# An antibody Fv against a SiaC family regulatory phosphoprotein

The starting design is an antibody Fv whose loops straddle helical surfaces of a SiaC family regulatory phosphoprotein from Marinoscillum sp. The target sequence may be a single domain of that protein.

Target: MTTFTTSAPVTPTSAPAEKLILRYVADADMIAAKGRSTGLEVLPAYSQLIEKASKHFEHSNKLNCYFHFSVINASTTKLLFNLFSMLTKETRKGNQVTIYWVVEQDDEDLIDVGLDFKNALNLDFRITIK

Starting design: VH: QVQLQESGPGLVAPSQSLSITCTVSGFELTNFAINWVRQPPGKGLEWLGMIRRRGRTNYNSALKSRLSISKDNSKSQVFLKMNSLHTDDTARYYCARFLLYPLDYWGQGTTLTVSS VL: DIVLTQSPASLSASVGETVTITCRASGNEDSEVAWYQQKQGKSPQLLVYYTDKLEDGVPSRFSGSGSGTQYSLKINSLQPDDFGSYYCQHASSSPTTFGGGTKLEIK

Numbering runs sequentially along each chain, without an antibody numbering scheme. Arginines in heavy-chain CDR-H2 face an acidic helix bearing the target's Glu108, Asp109, Asp112 and Asp116, while CDR-H3 reaches its Phe81, Phe117 and Ala120. The light-chain loops gather around target Asn73 to Asn82, with Lys78 at their centre.

All structures and binding effects here are computational predictions, with no experimental measurement behind them. Each step alters the incumbent, the best design so far, and is compared with it.

## The central helices

Q: Step 1 makes heavy-chain R54A and L100H. Arg54 forms a salt bridge with target Glu108 and rests against Ile111, and Leu100 lies against Asp116 and Phe117. How does the variant fare?

A: The modelled interface deteriorates, and the incumbent stays. Ala54 has no lasting contact, while His100 keeps leucine's neighbours and adds a backbone hydrogen bond to Asp116. Either the lost contacts or a polar ring beside Phe117 could be responsible.

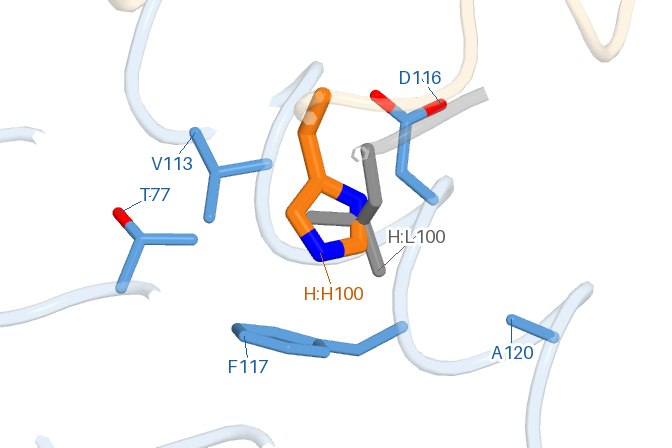
Heavy-chain L100H near target Asp116 and Phe117, with the old side chain gray, the new one orange and target residues blue. Only one of the repeated predictions is pictured each time, with dashes for its possible hydrogen bonds; the text follows the consensus of the predictions, so the two can differ.

Q: Step 2 makes light-chain Y49S and Y50K. Framework Tyr49 only grazes target Phe81, whereas Tyr50 covers Thr77, Lys78 and Phe81 and has a backbone hydrogen bond to Lys78. What happens?

A: Predicted binding is reduced, so neither change is kept. Ser49 falls out of contact, and Lys50 keeps the hydrogen bond but loses Thr77. Replacing a broad ring with a positive charge beside target Lys78 is a plausible cost.

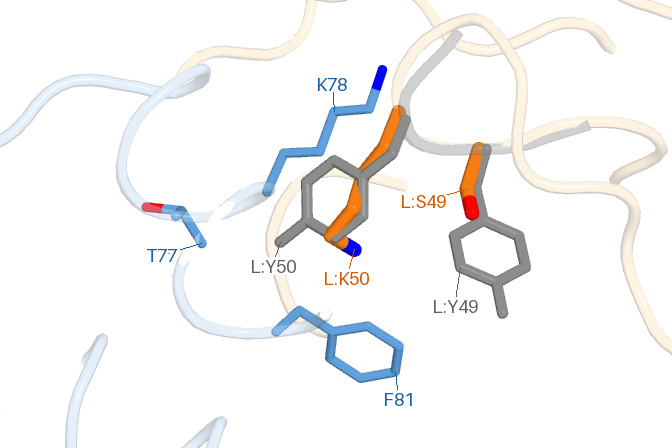
Light-chain Y50K and Y49S with target Thr77, Lys78 and Phe81.

Q: Step 3 combines heavy-chain Y101F with light-chain S93F. Tyr101 touches target Phe81, and Ser93 makes no consistent contact. What is the result?

A: The variant outperforms in silico and becomes the incumbent. Phe101 has no stable contact in this model, but Phe93 settles against target Ile72, Asp109 and Val113. Covering that partly hydrophobic patch is a likely benefit, although the changes are not tested separately.

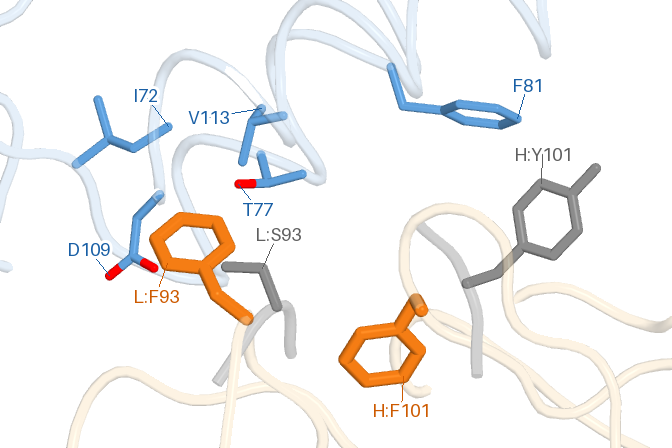
Light-chain S93F and heavy-chain Y101F with target Ile72, Phe81, Asp109 and Val113.

Q: Step 4 makes heavy-chain R54H and L100Q. Arg54 now pairs with target Glu108 and Asp112 and touches Ile111, and Leu100 still meets Asp116 and Phe117. Which way does the prediction move?

A: This design is less likely to bind, by the model, and is dropped. His54 only skims the acidic helix. Gln100 keeps leucine's contacts and hydrogen-bonds to the backbone of target Val113, which may not repay the cost of partly burying an amide. The effect of either change alone is unknown.

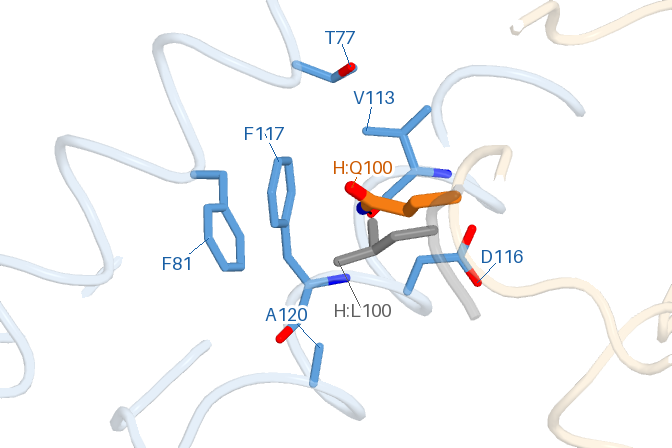
Heavy-chain L100Q among target Val113, Asp116 and Phe117.

## Around target Lys78 and Asn73

Q: Step 5 makes light-chain S31N and D52A. Ser31 brushes target Ser75, and Asp52 forms a salt bridge with Lys78. What follows?

A: The pair is predicted to impair binding, and the incumbent stands. Neither new residue holds a contact, and light-chain Tyr50 loses its backbone hydrogen bond to Lys78. Weaker anchoring of that lysine is the likeliest explanation.

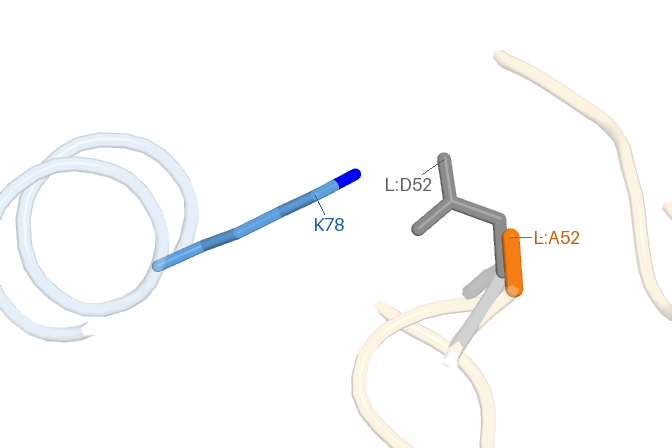
Light-chain D52A beside target Lys78.

Q: Step 6 joins heavy-chain L100I to light-chain Y50E and K53S. Leu100 contacts target Asp116 and Phe117, Tyr50 spans Thr77, Lys78 and Phe81, and Lys53 touches Phe81 and hydrogen-bonds to Asn82. How does this compare?

A: It underperforms in silico by a wide margin and is discarded. The model cannot place the antibody reliably, so there are no new contacts to interpret. Glutamate might seem a natural partner for Lys78, but it and Ser53 offer little to cover Phe81, which may matter more.

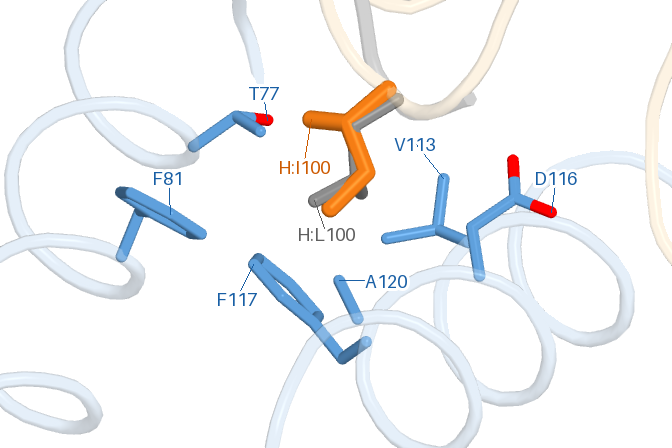
Heavy-chain L100I with target Phe81, Asp116 and Phe117.

Q: Step 7 makes heavy-chain L100M with light-chain D30H and E32M. Leu100 sits against target Asp116 and Phe117. Asp30 touches Gly39 and hydrogen-bonds to Asn73 and Ser75. Glu32 lies along Ala74, Ser75 and Lys78, hydrogen-bonding to the serine and forming a salt bridge with the lysine. What does the model find?

A: The modelled interface deteriorates sharply, leaving the incumbent in place. Met100 extends to target Phe81 and Ala120, but His30 touches only Leu40, and Met32 keeps glutamate's neighbours without its polar bonds. Losing those bonds probably outweighs the added hydrophobic contact.

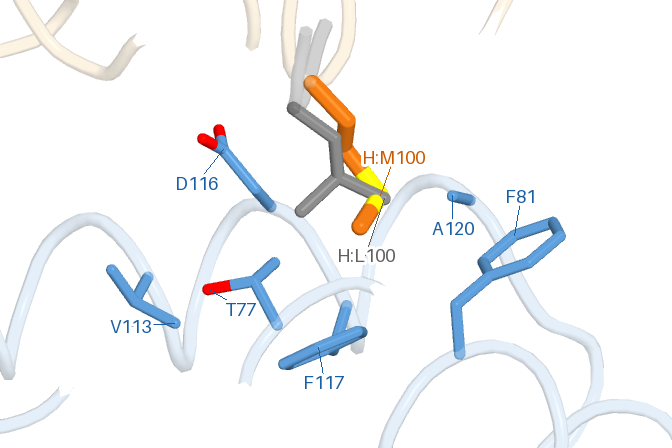
Heavy-chain L100M with target Phe81, Asp116, Phe117 and Ala120.

## The edges of the site

Q: Step 8 makes heavy-chain F32Y and light-chain D30K. Phe32 just reaches target Asn119, while Asp30 meets Gly39, Asn73 and Ser75. What is the effect?

A: Predicted binding is essentially unchanged, and the incumbent is retained. Tyr32 is as marginal as phenylalanine, and Lys30 trades the hydrogen bonds for contact with target Leu40 and Leu43. Even charge reversal seems tolerable here, pointing more toward light-chain Glu32 than Asp30 as the loss in step 7.

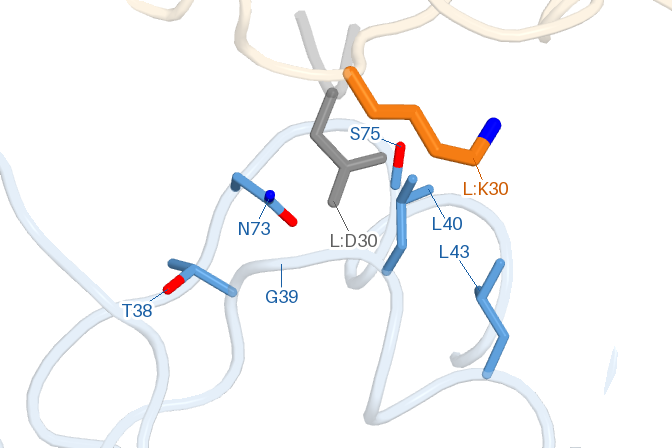
Light-chain D30K near target Leu40, Leu43, Asn73 and Ser75.

Q: Step 9 makes heavy-chain R54S and light-chain P95T. Arg54 forms salt bridges with target Glu108 and Asp112 and touches Ile111, while Pro95 has no lasting contact. How does this turn out?

A: Predicted binding is improved, and both changes enter the incumbent. Ser54 hydrogen-bonds to Glu108, and Thr95 stays out of contact. Heavy-chain Arg53 gains a salt bridge to Asp112 but loses a hydrogen bond to the Leu115 backbone, and heavy-chain Phe101 now meets Ala74 and Thr77. Arginine is therefore dispensable at position 54 in this setting. Serine may suit by keeping a bond to Glu108, unlike alanine or histidine, though Thr95 could also help by reshaping its loop.

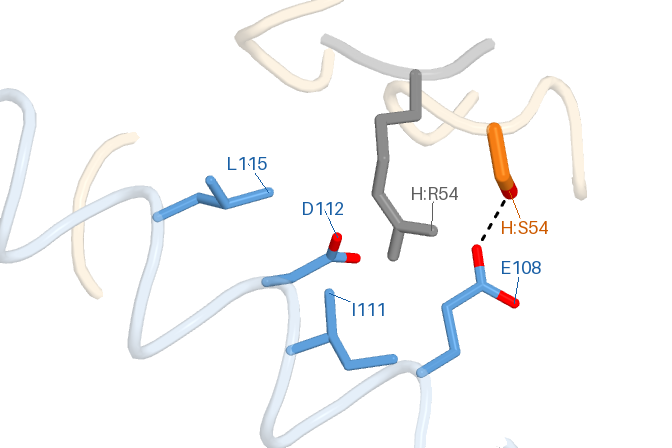
Heavy-chain R54S with target Glu108, Ile111 and Asp112.

## The helix from target Ala74 to Phe81

Q: Step 10 makes heavy-chain F101Y and light-chain E32S. Phe101 rests on target Ala74 and Thr77, and Glu32 touches Ala74 and bonds with Ser75 and Lys78. What is predicted?

A: The variant is far less likely to bind, by the model, and is set aside. Tyr101 keeps phenylalanine's contacts, but Ser32 merely grazes Ala74. Light-chain Tyr50 also loses Thr77, and light-chain Lys53 loses Lys78. Together with step 7, this suggests that position 32 needs glutamate's reach and charge.

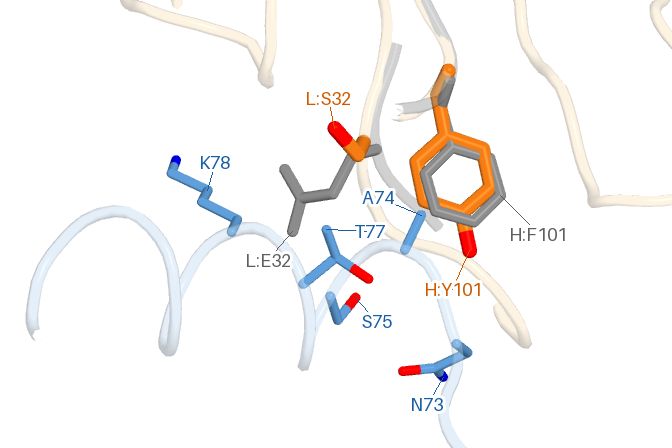
Heavy-chain F101Y and light-chain E32S with target Ala74, Ser75, Thr77 and Lys78.

Q: Step 11 makes heavy-chain F101Y with light-chain D30W and Y50I. Phe101 touches target Ala74 and Thr77, Asp30 meets Leu40 and hydrogen-bonds with Gly39, Asn73 and Ser75, and Tyr50 covers Thr77, Lys78 and Phe81. What comes of it?

A: Predicted binding is greatly reduced, and nothing carries forward. Tyr101 adds a hydrogen bond to Thr77, and Trp30 lies against Leu40 and Leu43 while bonding to Ser75. Ile50, however, touches only Lys78. Its shorter reach is a likely culprit, since hydrophobicity alone cannot reproduce the span of a flat ring.

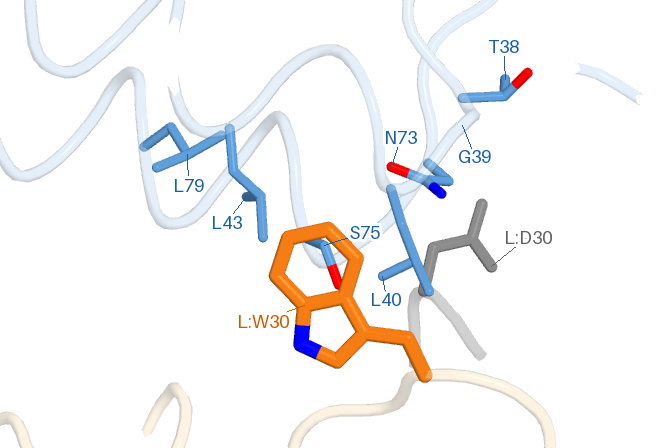
Light-chain D30W with target Leu40, Leu43, Asn73 and Ser75.

## Along the target's acidic helix

Q: Step 12 makes heavy-chain R53W and R56V with light-chain Y50D. Arg53 pairs with target Asp112 and touches Leu115, Arg56 pairs with Glu108, and Tyr50 spans Thr77, Lys78 and Phe81. How does the design respond?

A: These changes are predicted to impair binding severely and are rejected. No dependable bound arrangement emerges. Stripping positive charge from the loop facing the acidic helix while removing the light-chain ring probably weakens both sides of the interface.

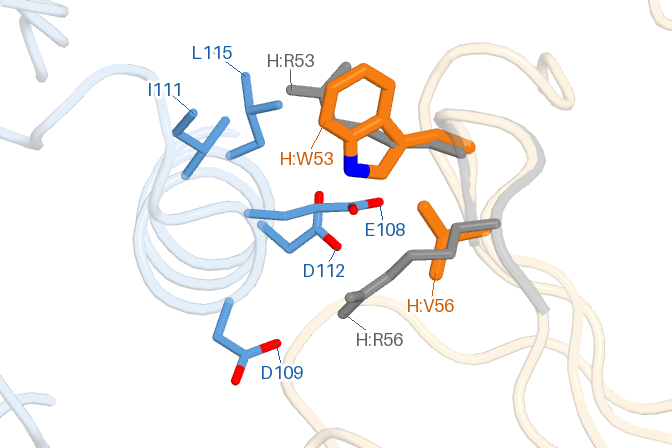
Heavy-chain R53W and R56V, overlaid on the incumbent's pose, with target Glu108, Asp112 and Leu115.

Q: Step 13 makes heavy-chain F98L, L100R and F101L. Phe98 skims target Asp116. Leu100 contacts Thr77, Asp116 and Phe117, with a backbone hydrogen bond to Asp116, and Phe101 touches Ala74 and Thr77. What is the outcome?

A: The variant performs about equally in silico, so the incumbent remains. Leu98 stays marginal, and Leu101 touches only Ala74. Arg100 keeps the backbone bond and lies against Phe81 and Ala120, perhaps because its long aliphatic stem can stand in for leucine. Position 100 thus need not be strictly nonpolar.

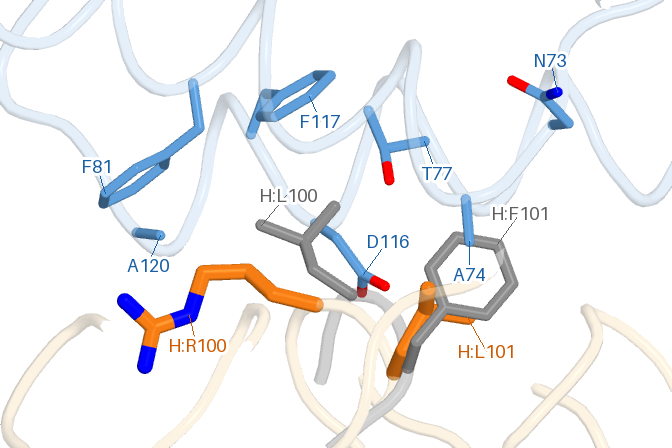
Heavy-chain L100R and F101L with target Ala74, Phe81, Asp116 and Ala120.

Q: Step 14 makes heavy-chain N31D, F32Y and P102R. Asn31 lightly touches target Asp116 and Asn119, Phe32 rests against Asn119, and Pro102 has no consistent contact. How does this variant compare?

A: The modelled interface improves, and all three changes are kept. Asp31 makes a backbone hydrogen bond to Asn119, Tyr32 stays against it, and Arg102 makes no stable contact. Heavy-chain Leu100 gains Phe81, and light-chain Tyr50 gains a hydrogen bond to Thr77. A small resettling of the loops may be responsible, but the contacts do not single out a cause.

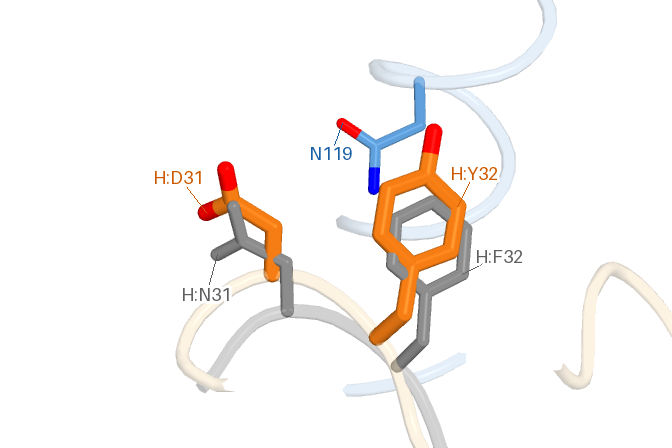
Heavy-chain N31D and F32Y beside target Asn119.

## What the target wants

The best design is the product of step 14. It carries heavy-chain N31D, F32Y, R54S, Y101F and P102R with light-chain S93F and P95T. It far outperforms the start in silico, and its interface is modelled with confidence.

Final design: VH: QVQLQESGPGLVAPSQSLSITCTVSGFELTDYAINWVRQPPGKGLEWLGMIRRSGRTNYNSALKSRLSISKDNSKSQVFLKMNSLHTDDTARYYCARFLLFRLDYWGQGTTLTVSS VL: DIVLTQSPASLSASVGETVTITCRASGNEDSEVAWYQQKQGKSPQLLVYYTDKLEDGVPSRFSGSGSGTQYSLKINSLQPDDFGSYYCQHASFSTTTFGGGTKLEIK

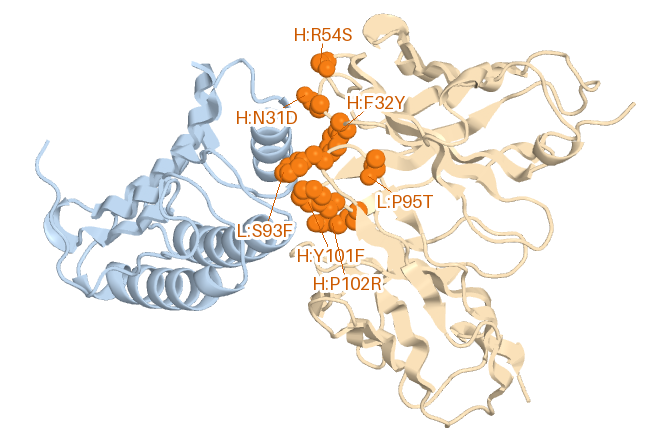
The whole final complex, with the target pale blue, the binder pale orange and side chains that differ from the start as orange spheres.

Because changes come in groups, preferences at single positions are inferences. On the light chain, the predictions favor acidic Glu32 and Asp52 around target Lys78, aromatic Tyr50 across Thr77, Lys78 and Phe81, and Lys53 reaching Asn82. A large hydrophobic residue such as Phe93 appears to suit target Ile72 and Val113, while position 30 seems more tolerant.

On the heavy chain, they favor Arg52, Arg53 and Arg56 against the acidic helix, with a small hydrogen-bonding residue at 54. Leu99, Leu100 and Phe101 supply nonpolar contact in the centre, and the backbone at 31 bonds to target Asn119.

The predictions argue against replacing light-chain Tyr50, removing the acids around target Lys78, or losing heavy-chain Arg53 and Arg56 together. Every variant that does so fares worse in the model, even when it gains contacts elsewhere.